Engineer: The target is a bacterial polymerase nucleotidyl transferase domain-containing protein, with this sequence: MPILTEEQVLSFIKTHKDDFHERYGVHRIGLFGSFARKEQTEASDVDIAIEMEPEKKNIHNFLAFKRHLEKELGRKVDLGIEGALKLEARKFIEKEIVYV

The starting antibody Fv, numbered sequentially along each chain, is: VH: EVQLVQSGAEVKKPGASVKVSCKASGYPFTLYWMHWVRQAPGQGLEWIGGIYPYYGETKYRRKFQGRVTMTADTSTSTVYMELSSLRSEDTAVYYCTRDIAMLPGAGYAYWGQGTLVTVSS VL: DVQVTQSPSSLSASVGDRVTITCRSSQSVENSDGGNYLSWYLHKPGKAPQLLIYGADILDSGVPDRFSGSGSGTDFTLTISSLQPEDFATYYCLQTGDDSDTFGQGTKVEIK

Here is the predicted structure of the unmutated complex.
Amino acid sequence: MPILTEEQVLSFIKTHKDDFHERYGVHRIGLFGSFARKEQTEASDVDIAIEMEPEKKNIHNFLAFKRHLEKELGRKVDLGIEGALKLEARKFIEKEIVYV
Amino acid sequence: EVQLVQSGAEVKKPGASVKVSCKASGYPFTLYWMHWVRQAPGQGLEWIGGIYPYYGETKYRRKFQGRVTMTADTSTSTVYMELSSLRSEDTAVYYCTRDIAMLPGAGYAYWGQGTLVTVSS
Amino acid sequence: DVQVTQSPSSLSASVGDRVTITCRSSQSVENSDGGNYLSWYLHKPGKAPQLLIYGADILDSGVPDRFSGSGSGTDFTLTISSLQPEDFATYYCLQTGDDSDTFGQGTKVEIK
């Protein structure tokens, strides 16, 4: 397969964002890491940070969403909840994250 | 790709200390808990503890508190586990392992190759 | 500490058999979020453990679909629907729902 690009990931997220919200409670989603820096290789994982509605925020939904993204993108996804990160860690992500 | 590469095998005498390293690459090192798990010969897997590298926050299994220290060097993306006052029952293969996601307790998806530590008198 | 007990400790089976391994935690592995903090691993001598299932029932990428997980709270099951020669290994459950992580004692699956 061709190397997955930042634009392809962002387009995928944009197209499905209402479904992600309805099924998993995802109300904020952003891409960071090598894909956001356009330094990704064929081996790079896709780094994604999200926020979830409280009523759907549980480990099963979180991991089910991770697995869903992996199936659709054909790549491993490193998923995190941005609000669960300490302030200083969020600052590092904020320098490069691209929200959709 | 995520890789965890551990330091080589060690042979130690009782009463000594050992420090095993785990160099991480391919992911945002400071955002994931790293865990240490061991397996003594003929025994099952045993969790020793974990560290969150950004803050150096640690949690240790009670039986290892006072003997184990875990540290992280964010400049080299390396986690260390030091076990002191070694006994023959500490002979084991020691693994570092990372959670599958940026959420602790999600499951250990990535493992180092293991480091054999032998404690003999 | 939470106690985690697997059953059986060992078993012998033939290729094609359905194999069931149970895992019981002394405390619920369900967190306040309603999710189960329970995962299953395969471990062969000389190799690092391999994650099979996380969140009690979610199959990891690349793991064959003959593996499945079920259960909630304190009681969990790993099922291999049709045992294959490569499934000879020791299997572990891991609870991560409290202050410390606890492996079960392991279940050795031997091929007859």

Analyst: All structures and binding effects here are computational predictions, not experimental measurements.

Engineer: What does VH A109E do?

Analyst: Predicted affinity is about the same, so the starting design stays. This CDR-H3 alanine has no steady contact, while glutamate forms salt bridges with target K66 and K76. However, it also sits near the negative target E70, and VH I100 loses its contact with target K66, which may offset the gain.

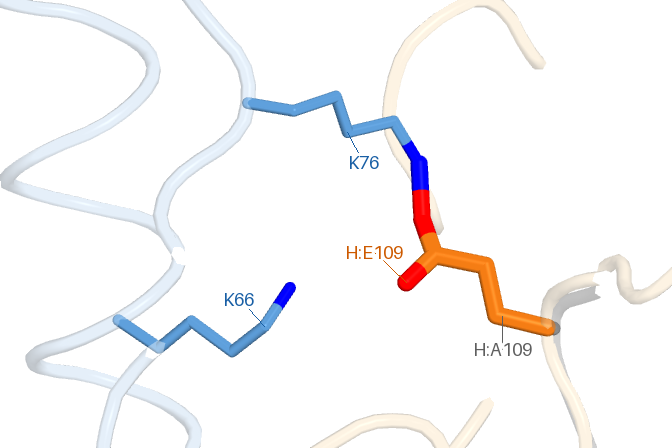
VH A109E near target K66 and K76, with the old side chain gray, the new one orange and target residues blue. These views use one predicted model apiece and draw its polar contacts as dashes; the text goes by what most predictions agree on, which may be fewer bonds.

Engineer: How about VL L59P with S61D, in CDR-L2?

Analyst: That is a poorer predicted binder. The VL L59 backbone originally hydrogen-bonds to target R67, and VL S61 grazes target R67 and K76. The mutant cannot be placed reliably. Proline may distort the loop, but either mutation could be responsible.

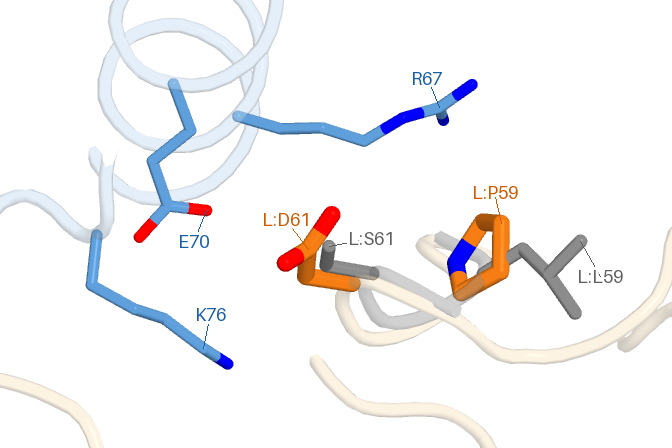
VL L59P and S61D with target R67, E70 and K76.

Engineer: And VH A106P, in CDR-H3?

Analyst: It is less likely to bind, by the model. The alanine rests against target L63, and the proline version has no dependable binding arrangement. Proline's ring restricts the backbone, which may not suit this loop.

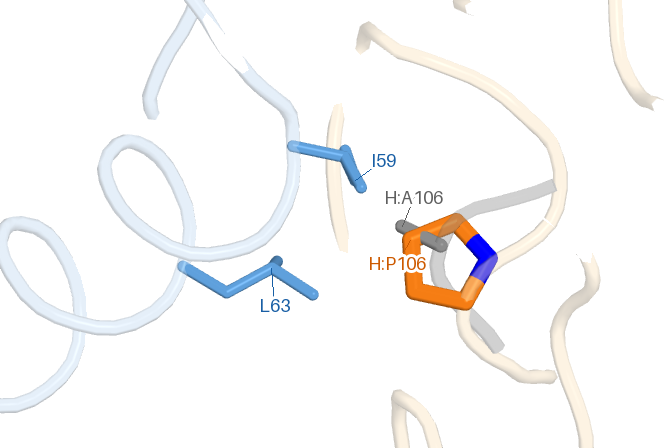
VH A106P beside target I59 and L63.

Engineer: What about VH Y32T together with VH A106V?

Analyst: Predicted affinity is lower. VH Y32, in CDR-H1, normally lies against target D78 and hydrogen-bonds to it, while VH A106 meets target L63. The new contacts are uncertain. Threonine may be too short or valine too bulky, and the pair does not separate these possibilities.

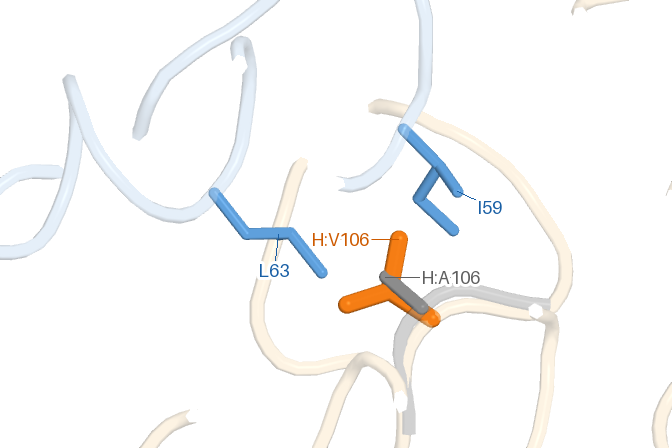
VH A106V beside target I59 and L63.

Engineer: How does VH L103G with VL D60W fare?

Analyst: The design is a poorer predicted binder. It removes a CDR-H3 leucine that touches target I59 and F62, and a CDR-L2 aspartate that pairs with target K76. No convincing complex emerges, so the cost could lie in hydrophobic contact, charge pairing or both.

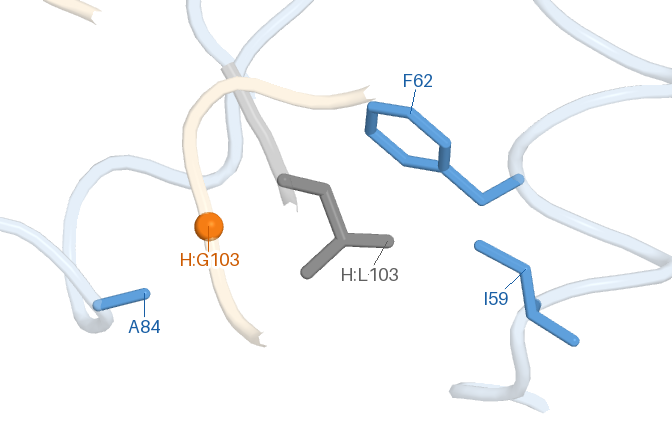
VH L103G with target I59, F62 and A84.

Engineer: What happens with VL L59R alone?

Analyst: Predicted affinity is essentially unchanged, and the mutation is not kept. The backbone hydrogen bond to target R67 gives way to a glancing contact, suggesting that neither this bond nor the leucine is essential.

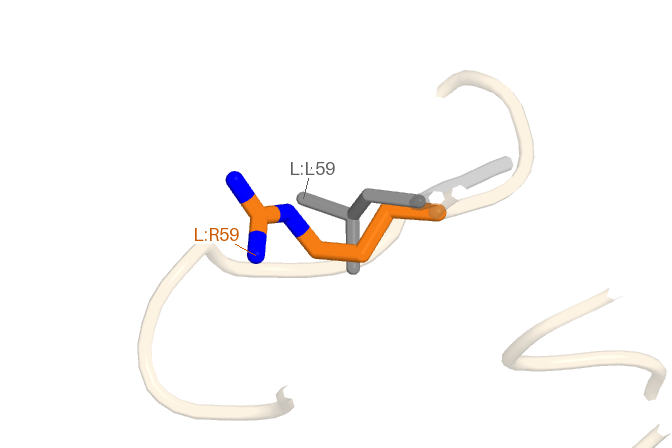
VL L59R, with no target residue near enough to draw.

Engineer: And VH A101S with L103Q, both in CDR-H3?

Analyst: By the model, it is about as likely to bind, so the starting design remains. Both positions still touch target F62. Glutamine gives up target I59 but reaches target I81 and hydrogen-bonds to its backbone. A polar side chain seems acceptable here when it finds a partner.

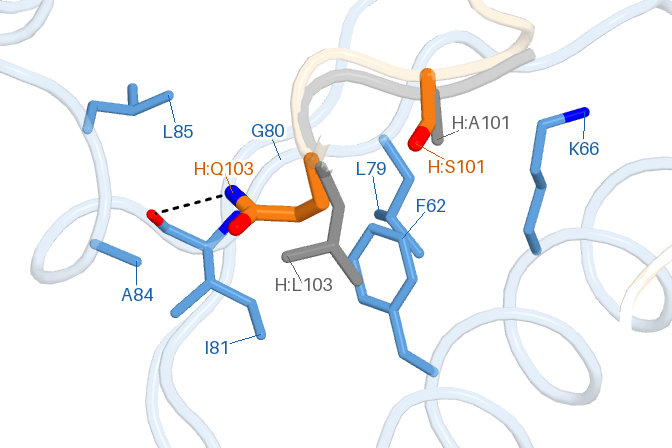
VH A101S and L103Q with target residues including F62, K66 and I81.

Engineer: What about the framework mutation VL Y54V?

Analyst: Predicted affinity is higher, making this the best design so far. Tyrosine and valine both lie against target L63, so the contacts do not explain the gain. A compact hydrophobic side chain may simply fit more easily.

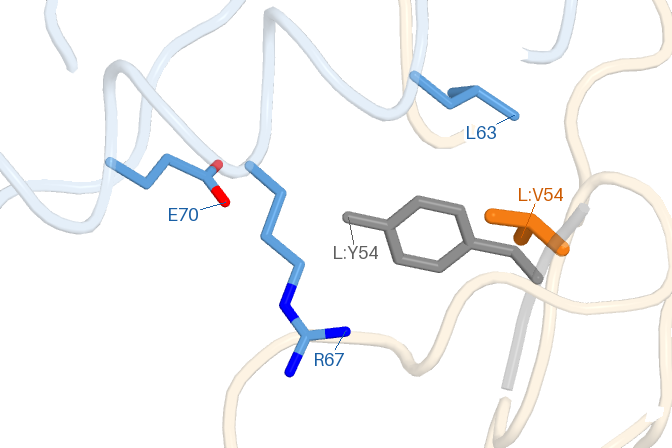
VL Y54V with target L63, R67 and E70.

Engineer: With VL V54 carried forward, what does VH A109E do?

Analyst: Predicted affinity again holds level, and alanine stays. Glutamate adds a salt bridge to target K76 where there was no steady contact. An ion pair may only just repay the cost of stripping water from its charges.

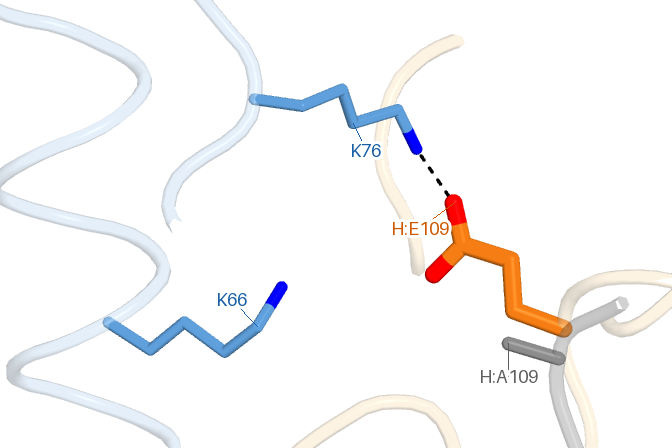
VH A109E near target K66 and K76.

Engineer: How about VH R98G?

Analyst: This design is less likely to bind, by the model. The arginine at the base of CDR-H3 forms a salt bridge with target D78, and with glycine the binder has no reliable placement. Losing the charge and loosening the loop are both plausible causes.

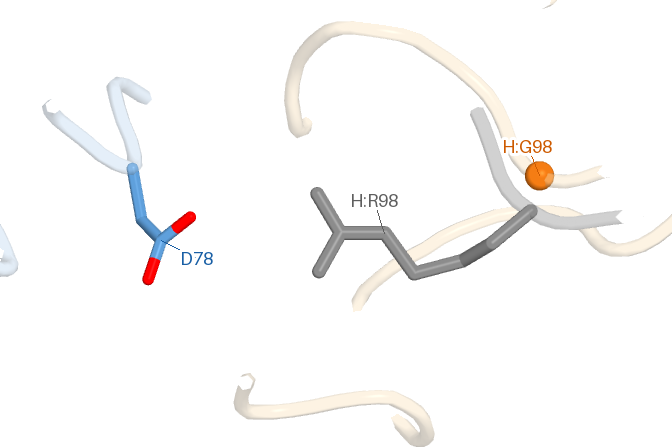
VH R98G beside target D78.

Engineer: What comes of VH Y55D with VH M102A?

Analyst: It is a comparable predicted binder, and neither mutation is kept. In CDR-H2, aspartate trades tyrosine's contacts with target K86 and E88 for a salt bridge to K86. In CDR-H3, alanine keeps the backbone hydrogen bond to target L79 but loses methionine's packing against target F32, D78, L79 and G80. One change may compensate for the other.

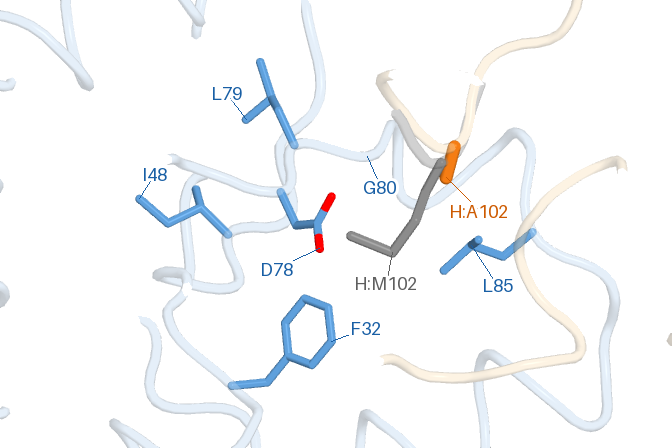
VH M102A with target F32, I48, D78, L79, G80 and L85.

Engineer: And VH E57W, in CDR-H2?

Analyst: Predicted affinity is far lower. In the best design so far, this glutamate forms a salt bridge with target K86. Tryptophan removes the charge and adds bulk. Either could matter, but the mutant complex is too uncertain to tell.

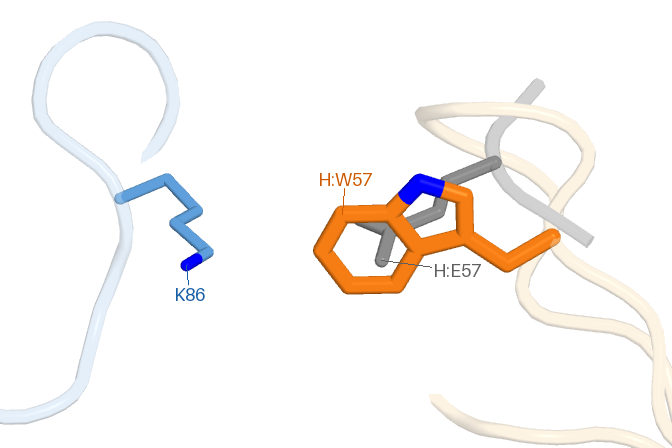
VH E57W beside target K86.

Engineer: What does VH Y110N do, at the end of CDR-H3?

Analyst: It gives a better predicted binder and is carried forward. Tyrosine only brushes target D45 and K76, and asparagine makes no steady contact. Elsewhere, VH L103 gains contact with target I81 while VH Y55 lets go of target E88, so the benefit may be indirect.

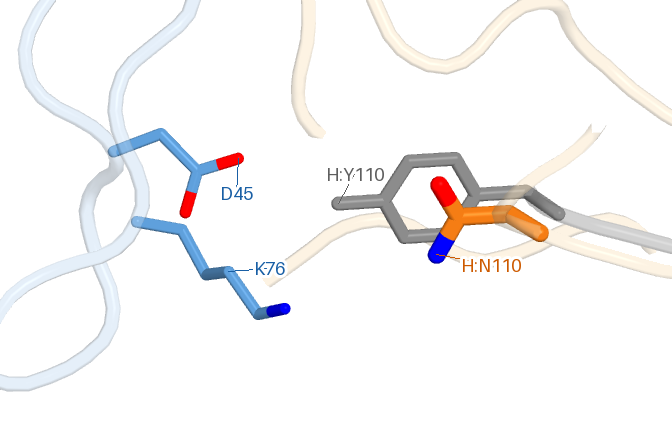
VH Y110N near target D45 and K76.

Engineer: What about VH M102A by itself, on this background?

Analyst: By the model, it is far less likely to bind. Without methionine spanning target F32, D78, L79 and G80, no trustworthy arrangement appears. That packing looks important here. The earlier tolerance may reflect compensation by VH Y55D, although the backgrounds also differ at VH 110.

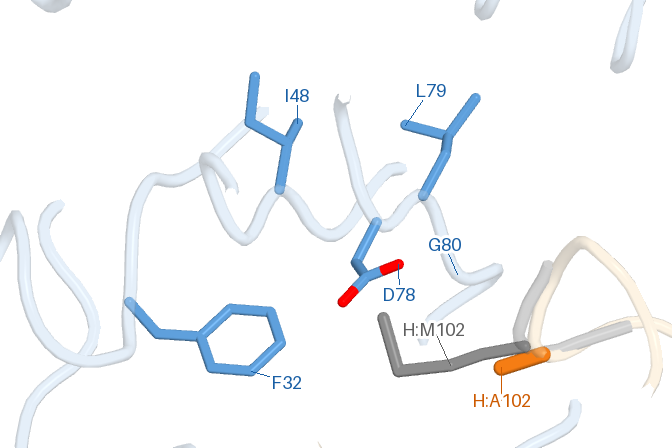
VH M102A with target F32, I48, D78, L79 and G80.

Engineer: How does VH Y32W fare?

Analyst: Predicted affinity is lower. Tryptophan still touches target D78 but lacks tyrosine's hydrogen bond. VH M102 also loses packing against target D78 and L79, and VH L103 against target I81, suggesting that the larger ring disturbs CDR-H3.

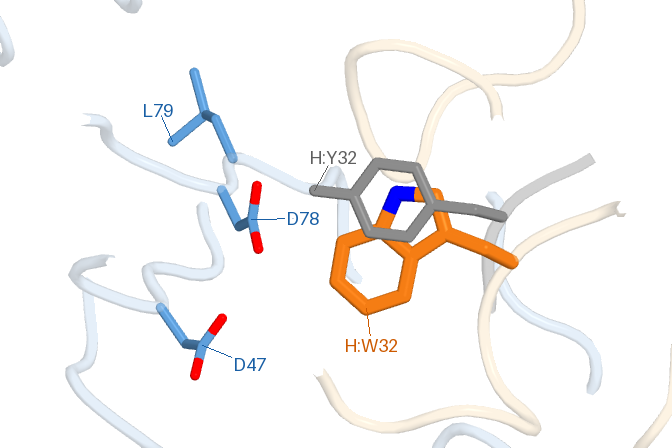
VH Y32W with target D47, D78 and L79.

Engineer: And VL I58S with S61L, in CDR-L2?

Analyst: That is a much poorer predicted binder. Isoleucine nestles against target H60, L63, A64 and R67 along a helix, whereas serine holds none of them. VL L61 firms up a faint contact with target K76, but VH L103 and A106 lose packing. Removing isoleucine is the likelier cause, though it is not isolated.

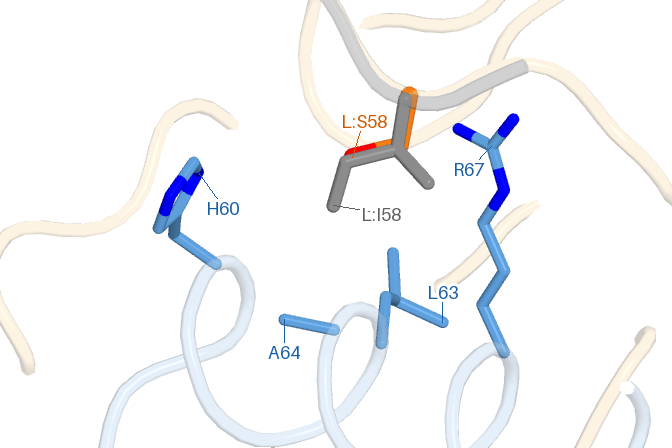
VL I58S with target H60, L63, A64 and R67.

Engineer: What about VH P28Y with VH Y55K?

Analyst: The design is more likely to bind, by the model, and both mutations stay. In CDR-H1, proline scarcely reaches the target. Tyrosine lies against target F32, G33, D47 and F92 and hydrogen-bonds to target R37 and E96. VH K55 gives up the contact with target K86 and makes no steady replacement. The new ring and hydroxyl plausibly help, but the gain belongs to the pair.

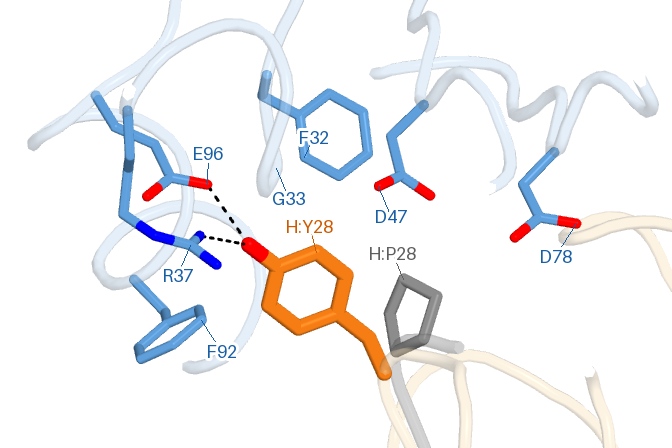
VH P28Y with target residues including F32, G33, R37, D47, F92 and E96.

Engineer: What happens with VH Y32F and VL N31D?

Analyst: Predicted affinity is far higher, and both are kept. Phenylalanine stays against target D78 without the hydrogen bond. In CDR-L1, where asparagine had no steady contact, aspartate hydrogen-bonds to the backbone of target I59. That residue begins a helix, where exposed backbone amides often suit a negative charge. VH L31 and I100 also gain packing, while VH L103 and A106 lose some. Neither mutation can take sole credit.

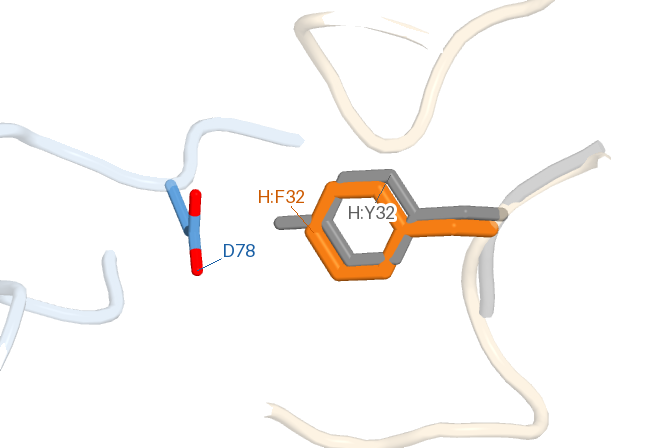
VH Y32F beside target D78.

Engineer: Which design ranks highest overall?

Analyst: The one carrying VH P28Y, Y32F, Y55K and Y110N with VL N31D and Y54V. It is a far better predicted binder than the start, with a confidently modelled interface. Its sequence is: VH: EVQLVQSGAEVKKPGASVKVSCKASGYYFTLFWMHWVRQAPGQGLEWIGGIYPYKGETKYRRKFQGRVTMTADTSTSTVYMELSSLRSEDTAVYYCTRDIAMLPGAGYANWGQGTLVTVSS VL: DVQVTQSPSSLSASVGDRVTITCRSSQSVEDSDGGNYLSWYLHKPGKAPQLLIVGADILDSGVPDRFSGSGSGTDFTLTISSLQPEDFATYYCLQTGDDSDTFGQGTKVEIK

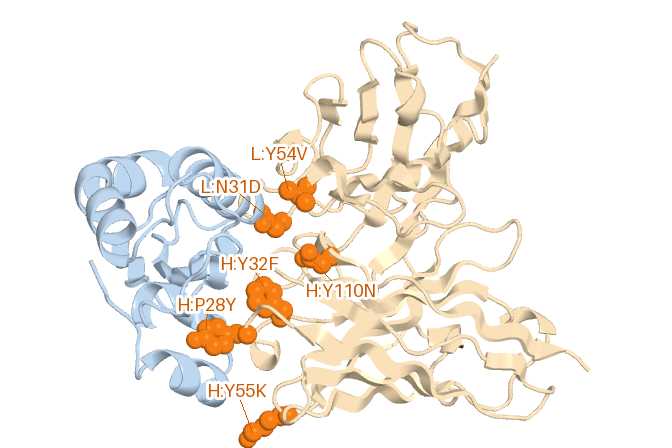
The whole final complex, with the target pale blue, the binder pale orange and side chains that differ from the start as orange spheres.

Engineer: What does this target want from a binder?

Analyst: The predictions favor hydrophobic packing supported by well-placed charges. Methionine at VH 102 covers target F32 and the strand from D78 to G80. Arginine at VH 98 pairs with target D78, and glutamate at VH 57 with target K86. The helix around target L63 suits valine at VL 54 and, apparently, isoleucine at VL 58. Paired mutations also support tyrosine at VH 28, phenylalanine at VH 32 and aspartate at VL 31. At the rim, asparagine is preferred to tyrosine at VH 110.

They argue against glycine at VH 98, tryptophan at VH 32 or 57, proline at VH 106, and shortening VH M102 on its own. Extra salt bridges from VH 109 bring no predicted gain, so an added contact does not by itself make a better design.